The surface this nanobody covers on its target, a bacterial SnoaL-like domain-containing protein, is built largely from helices and the loops around them. Small residues such as alanine sit beside larger hydrophobic ones, and acidic side chains add negative charge. Every structure and outcome here comes from a model's predictions rather than measurement, so real binding may differ.

Target sequence: MALDPQAIERMSADYTEAWNSGDPAKVASFYAPDAGIVINKGDPHMGTAAMQAMVAGFYAAVPDLELTCDGVLVAGDHAVFQWTFTGHDTETKNPLRVSGWEEWDLGPDLKVKASRGWFDAEDYARQIAGE

Starting nanobody: EVQLVESGGGLVQPGRSLTLSCAASGFTIDDPRMGWYRQAPGKQRELVAAIGIGYTIYADSVKGRFTISRDNAKNSIYLQMNSLRPEDTALYYCAAYEKVGKEVYEYWGQGTQVTVSS

Folding the sequences together gives this model.
């Protein structure tokens, strides 16, 4: 099923704004109610409550998190959302600049049906430590 | 009420292995940033390993020897400590972070003693 690429680009901008609102419920609303995300091949975060808890976890780790959309690649009803976030680690206070992506399977309503997130975890860990 | 309870400490000989457990309760988030810290007598508390969403952190002194892991079904984190050395002797603490409103709160367990001695 092919979706309108411009609609996906608008949804991606709104998703970025939702992350920057600091409200986990706004971010979770972009996912279908029983959908979820797997980050760095970890355990899945499935359903609206788990999505909100996952987002809240990022806000706890990086209280001043700011997300930027670097681009969106669209292939039918599949998309790759490219992002960078900045902020400071809640514990070490070291500055962070982390880039990665979310790979989306989208429904006809532009809700995310499944997301696979990826970023360089070793680089993130080095930045937390100030290395 | 958030509670963190460590277990698994003890006296072991150098070169042996030990697994620490931290059982968490009262958290509402699935993958809070959690970690293991240690404090030897007369020294400051230091990070040993931490686990968050999609990442792990290790102190240089334990890389390759210690492994942090999480079991969300049991609401627990673990520290597998291999090739133990006398300098690993310390009181080991579990810690976690949670955001409530605009505030980030830090929670600590009471600690479990690890002693590595001949």
């Amino acid at each position: 099923m092919a979706l309108d690429p411009q609609a996906i680009e608008r949804m991606s901008a709104d998703y970025t704004e939702a992350w920057n609102s600091g409200d986990p419920a706004k971010v979770a609303s972009f996912y279908a109610p029983d959908a979820g995300i797997v980050i760095n091949k970890g355990d899945p975060h499935m359903g609206t409550a788990a999505m909100q808890a996952m987002v809240a976890g990022f806000y706890a780790a990086v209280p001043d998190l700011e997300l930027t959309c670097d681009g969106v690649l669209v292939a039918g009803d599949h998309a790759v959302f490219q992002w960078t976030f900045t902020g400071h680690d809640t514990e070490t206070k070291n500055p962070l600049r982390v880039s990665g992506w979310e790979e989306w399977d989208l429904g006809p309503d532009l809700k995310v049906k499944a997301s696979r997130g990826w970023f360089d975890a070793e680089d993130y860990a080095r930045q937390i430590a100030g290395e | 009420e958030v509670q963190l309870v460590e277990s698994g400490g003890g006296l072991v000989q150098p070169g042996r292995s030990l697994t620490l457990s931290c059982a968490a309760s009262g958290f509402t988030i699935d993958d809070p940033r959690m970690g293991w810290y240690r404090q030897a007598p007369g020294k400051q508390r230091e990070l040993v390993a931490a686990i968050g969403i999609g990442y792990t952190i290790y102190a240089d002194s334990v890389k390759g020897r210690f492994t942090i892991s999480r079991d969300n079904a049991k609401n627990s984190i673990y520290l597998q400590m291999n090739s133990l050395r006398p300098e690993d002797t310390a009181l080991y603490y579990c810690a976690a972070y949670e955001k409530v409103g605009k505030e980030v709160y830090e929670y600590w367990g009471q600690g479990t003693q690890v002693t590595v001695s001949s």

Residues are numbered sequentially along each chain, without an antibody numbering scheme. Each variant is made from the running best, initially the starting nanobody, and is compared with it.

## Variant 1: I29L and Y97F

Combining I29L in CDR1 with Y97F in CDR3 is predicted to be harmless but no improvement, so neither is kept. Leucine rests against target A53 and A56, which isoleucine only grazes. Phenylalanine preserves tyrosine's contacts with target T90 and E91, suggesting that the hydroxyl is dispensable here.

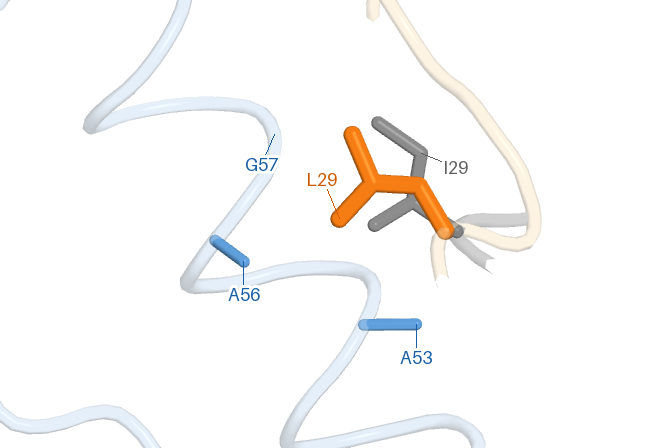
I29L beside target A53, A56 and G57, with the old side chain gray, the new one orange and target residues blue. Each close-up shows one of several predicted models, with close polar atoms joined by dashes; the description keeps to bonds found in a majority of the models.

## Variant 2: G54Q

With G54Q in CDR2, the modelled interaction gets weaker, and glycine stays. Its backbone hydrogen bonds to target N40. Glutamine gives up that bond and lies against target I39, while binder I53 loses its own contact with I39. Having no side chain may be what lets glycine bring the backbone close enough to bond.

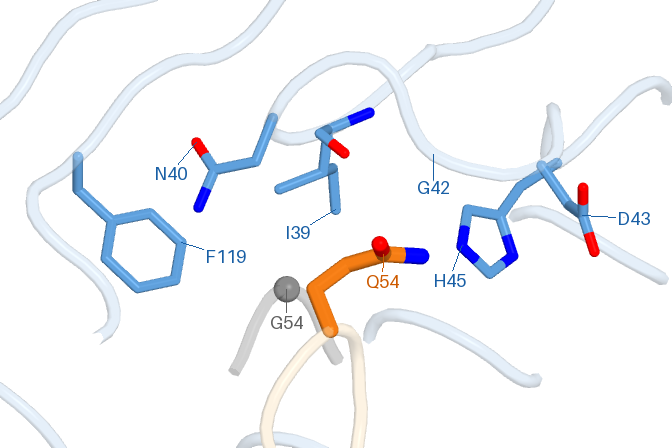
G54Q with target I39, N40, H45 and F119.

## Variant 3: R33D

The CDR1 substitution R33D is predicted to weaken binding severely and is dropped. Arginine forms salt bridges with target D89 and E91, whereas the aspartate variant cannot be placed reliably on the target. The likely cause is charge reversal, which turns attraction to this acidic patch into repulsion.

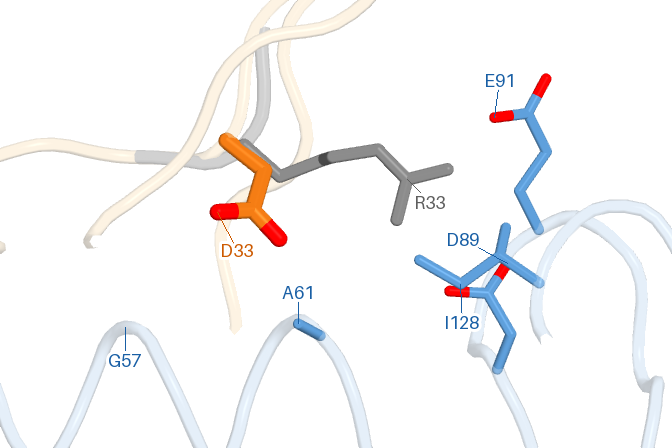
R33D laid onto the earlier design's pose, near target A61, D89 and E91.

## Variant 4: Y97A

The nanobody carrying Y97A is expected to be a weaker binder, so tyrosine remains. Its ring lies against target T90 and E91, while alanine only brushes target A60 and T90. Binder D31 also loses its hydrogen bond to target H45. A methyl group seems too small to fill the space the ring occupies.

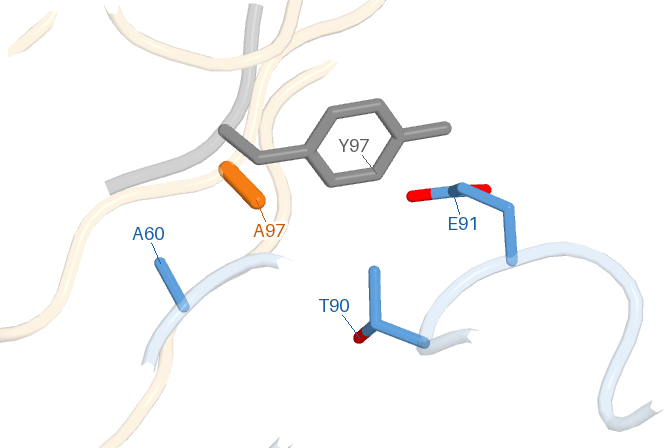
Y97A alongside target A60, T90 and E91.

## Variant 5: K99Y

K99Y in CDR3 is predicted to boost binding greatly, and this variant becomes the running best. Lysine contacts target Y59 and A60. Tyrosine keeps these, extends to target P24 and A56, and hydrogen bonds to the backbone of target G22. A broad ring with a polar tip plausibly suits this mostly nonpolar patch edged by accessible backbone.

Elsewhere, binder K102 gains a hydrogen bond to the backbone of target S21, and binder V104 meets target A60. The improvement comes despite apparent costs at target E91, which loses its salt bridge to binder R33 and its hydrogen bond to binder Y37, and now lies near the similarly charged binder E106.

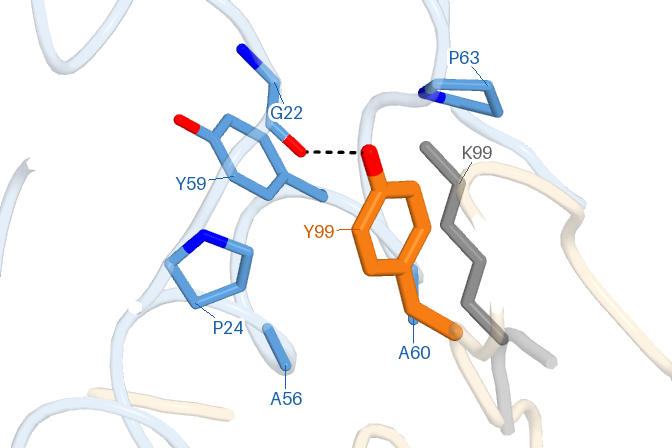
K99Y among target G22, P24, A56, Y59 and A60.

## Variant 6: G54H

G54H is predicted to be very harmful and is discarded. Glycine supplies the backbone bond to target N40, but with histidine no dependable arrangement of the complex emerges. A bulky ring may crowd a spot where CDR2 needs to approach closely.

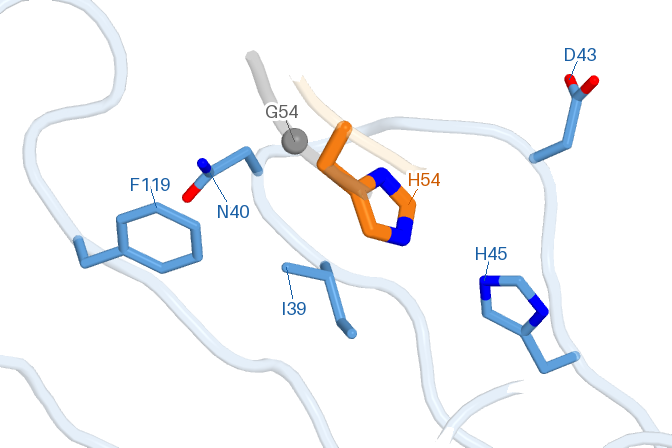
G54H near target I39, N40, D43, H45 and F119.

## Variant 7: D31P

After D31P in CDR1, the modelled interaction gets much weaker, leaving the running best unchanged. Aspartate touches target H45, while proline has no lasting contact. The neighboring binder D30 loses its hydrogen bonds to target H45 and the backbone of target A53. Binder P32 now meets target G57 and binder R33 regains target E91, but these gains do not compensate. Proline restricts the backbone and lacks an amide hydrogen, so it may reshape the loop unfavorably.

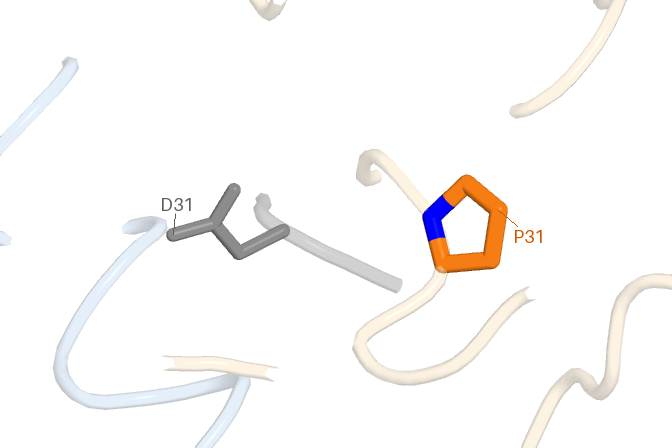
D31P with the old binder laid onto the new pose and no target residue close enough to draw.

## Variant 8: P32A

P32A, next along CDR1, is predicted to strengthen binding and joins K99Y in the running best. Neither proline nor alanine contacts the target consistently, so the effect appears indirect. Binder D31 gains contact with target M54, and binder R33 with target A61. Meanwhile binder I29 leaves target A56, and binder D30 loses its bonds to target H45 and A53. Removing proline may let the loop settle differently, though this mixed exchange does not clearly explain the gain.

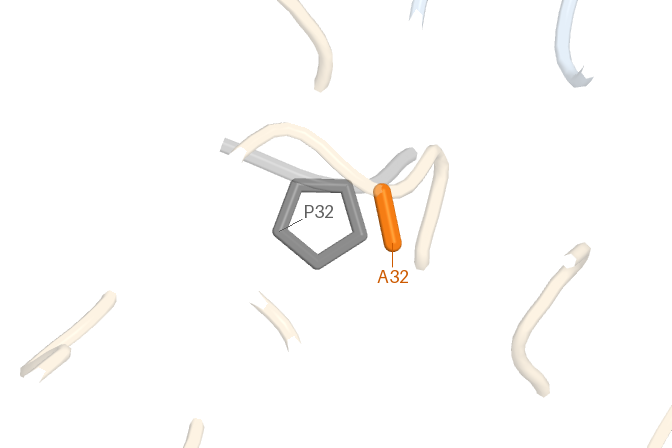
P32A, with no target residue near enough to be shown.

## Variant 9: T56N and Y99H

Together, T56N in CDR2 and Y99H in CDR3 are predicted to diminish binding, and neither is retained. Binder position 56 only skims target A125 either way. Histidine keeps tyrosine's packing partners but lacks the bond to the backbone of target G22, and binder K102 loses its bond to target S21. The shorter reach of histidine is a plausible cause, although T56N may contribute.

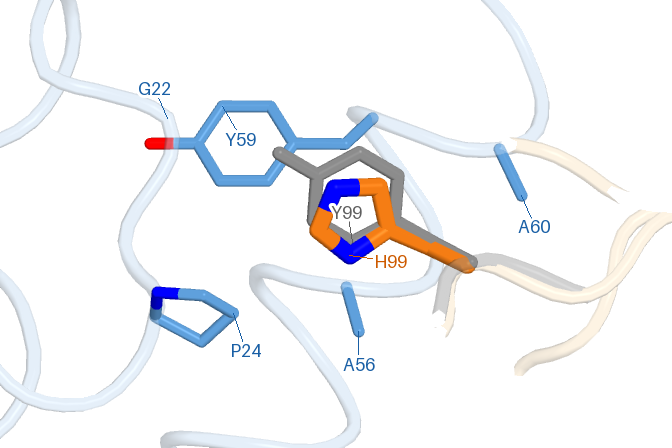
Y99H with target G22, P24, A56, Y59 and A60.

## Variant 10: I53F

I53F in CDR2 leaves the modelled interaction about the same and is not adopted. Both side chains contact target M54, G57 and F58, with phenylalanine trading target I39 for H45. Binder D31 loses its bond to target H45 and its contact with target M54. The extra bulk seems to redistribute contacts without net benefit.

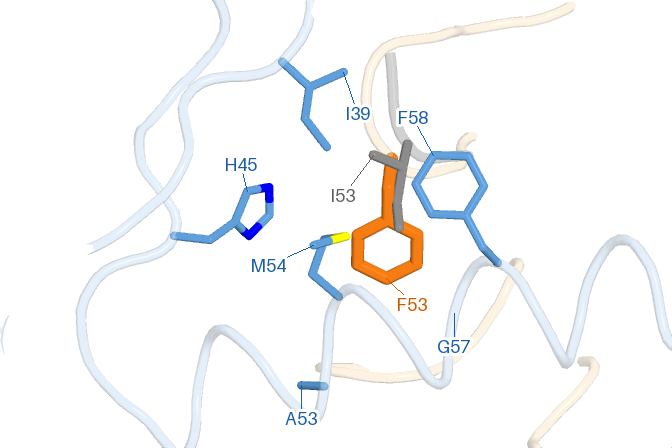
I53F amid target I39, H45, M54, G57 and F58.

## Variant 11: Y99K

Restoring lysine through Y99K is predicted to weaken binding, so tyrosine is kept. Lysine still touches target Y59 and A60 and finds a hydrogen bond to the backbone of target P63, but it loses target G22, P24 and A56. Binder K102 also parts from target S21, and binder V104 from target A60. This supports the idea that tyrosine helps seat the surrounding loop.

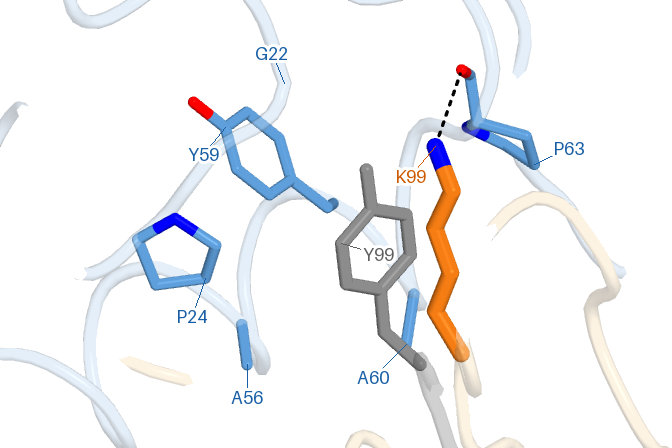
Y99K beside target G22, P24, Y59, A60 and P63.

## Variant 12: D31F and I53V

The variant pairing D31F with I53V is expected to be a stronger binder and becomes the running best. Phenylalanine gives up aspartate's hydrogen bonds to target H45 and the M54 backbone, and lies against target H45, A53 and M54. The smaller valine keeps target G57 and F58 but releases I39 and M54. The ring may cover this largely nonpolar area better while valine leaves it room, but neither substitution can be credited alone.

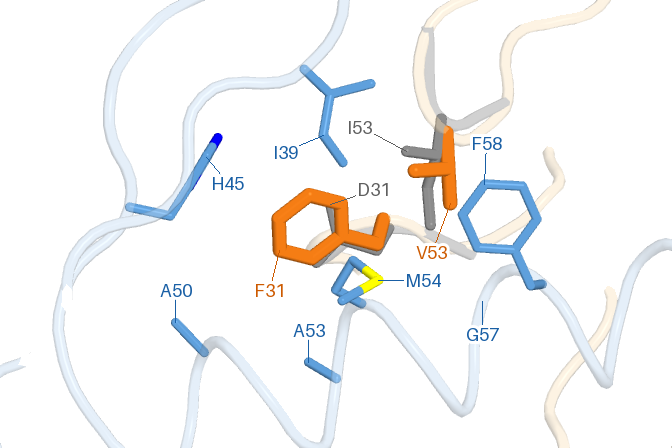
D31F and I53V with target I39, H45, A53, M54, G57 and F58.

## Variant 13: R33L and G54A

R33L with G54A is predicted to diminish binding sharply, and both are dropped. In the running best, binder R33 again forms salt bridges with target D89 and E91, and binder G54 bonds to target N40. The variant has no trustworthy bound structure. Lost charge, crowding by the added methyl group, or both could be responsible.

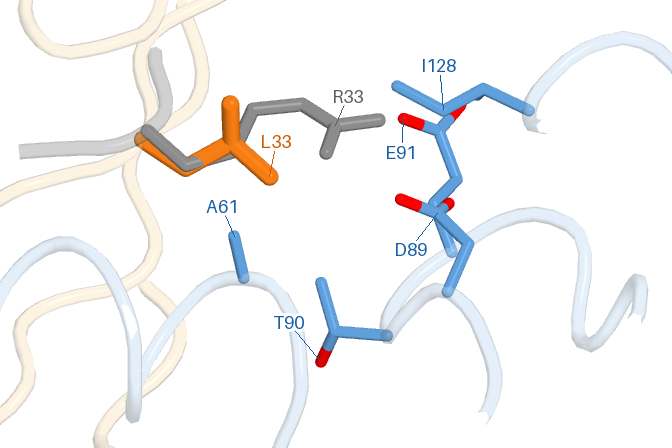
R33L laid onto the earlier design's pose, beside target A61, D89, T90 and E91.

## Variant 14: Y97G

The modelled interaction gets far weaker with Y97G, which is set aside. Tyrosine's contact with target T90 disappears, and glycine scarcely reaches target A60. As with alanine, losing the ring probably leaves a gap, and glycine may also loosen the base of CDR3.

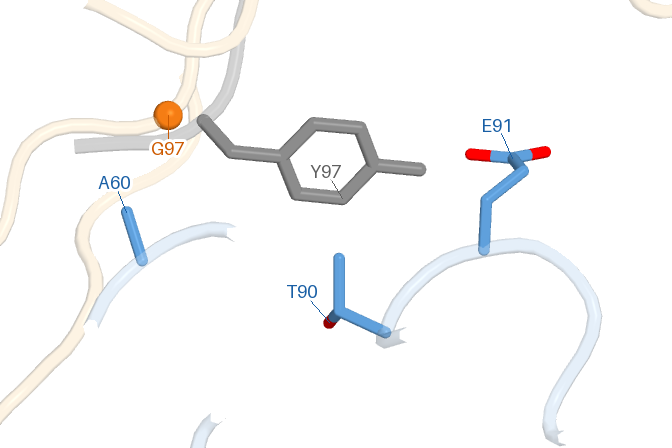
Y97G near target A60, T90 and E91.

## Variant 15: G54I and V104T

Introducing G54I in CDR2 and V104T in CDR3 is predicted to be harmful, so the running best stands. Isoleucine reaches target I39, F119 and A121 but forfeits the backbone bond to target N40. Threonine keeps valine's contact with target A60 and loses target P63. A new salt bridge from binder K63 to target E131 and added contact between binder Y99 and target G22 do not make up the difference. The result fits a preference for glycine at binder position 54, though V104T may share the cost.

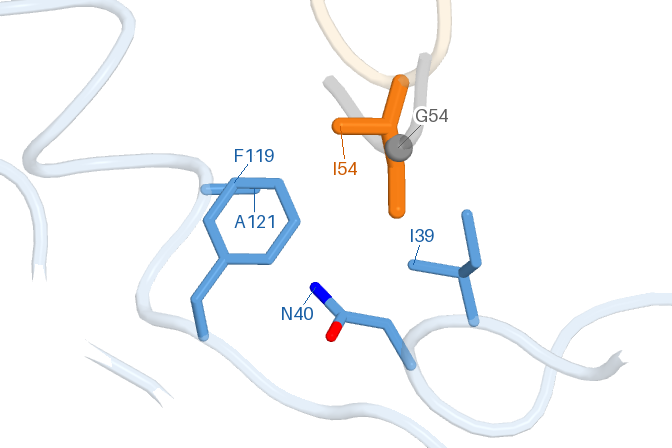
G54I among target I39, N40, F119 and A121.

## Variant 16: E98V

E98V in CDR3 makes little difference to predicted binding and is not carried forward. Glutamate and valine both make only glancing contact with target A60, which may explain why removing the charge matters so little.

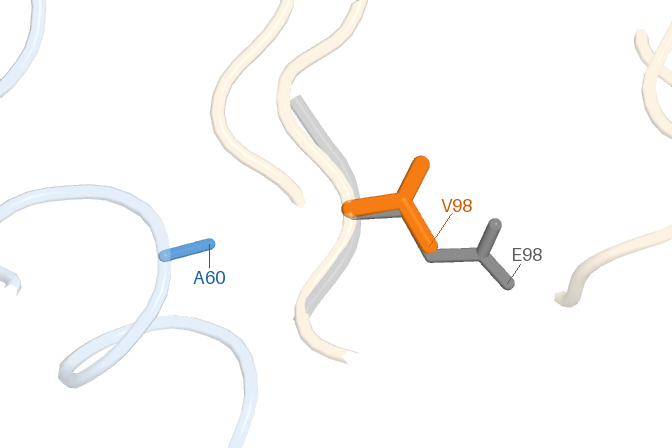
E98V next to target A60.

## Variant 17: Y55F

Y55F in CDR2 is predicted to be harmless, but without a gain tyrosine stays. Either ring sits against target Y124 and I128, suggesting that this contact relies on hydrophobic surface more than on the hydroxyl.

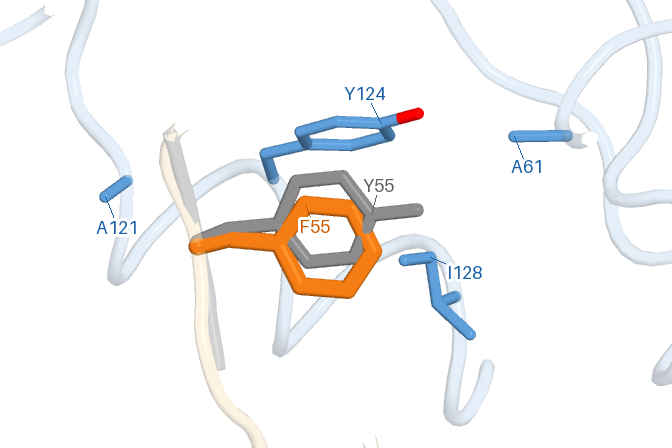
Y55F with target A61, A121, Y124 and I128.

## What this target wants from a binder

The overall best is variant 12, carrying D31F, P32A, I53V and K99Y. It is expected to be a much stronger binder than the starting nanobody, and its interface is predicted with confidence.

Final sequence: EVQLVESGGGLVQPGRSLTLSCAASGFTIDFARMGWYRQAPGKQRELVAAIGVGYTIYADSVKGRFTISRDNAKNSIYLQMNSLRPEDTALYYCAAYEYVGKEVYEYWGQGTQVTVSS

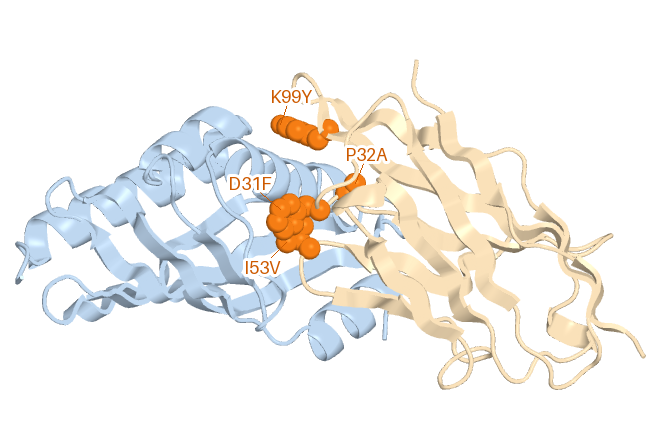
The whole final complex, with the target pale blue, the binder pale orange and side chains that differ from the start as orange spheres.

The predictions favor a positive charge at binder position 33, where arginine faces target D89 and E91, and glycine at binder position 54, whose backbone bonds to target N40. In CDR3 they favor an aromatic ring at 97 against target T90, and tyrosine at 99, covering target P24, A56, Y59 and A60 while bonding to the G22 backbone.

Hydrophobic side chains fill out the modelled interface: binder F31 and V53, favored as a pair, cover target H45 and the helix from A53 to F58, and either tyrosine or phenylalanine at binder position 55 suits target Y124 and I128. In the binder, the predictions prefer alanine to proline at 32, and argue against proline at 31, a negative charge at 33, added bulk at 54, very small residues at 97 and lysine at 99.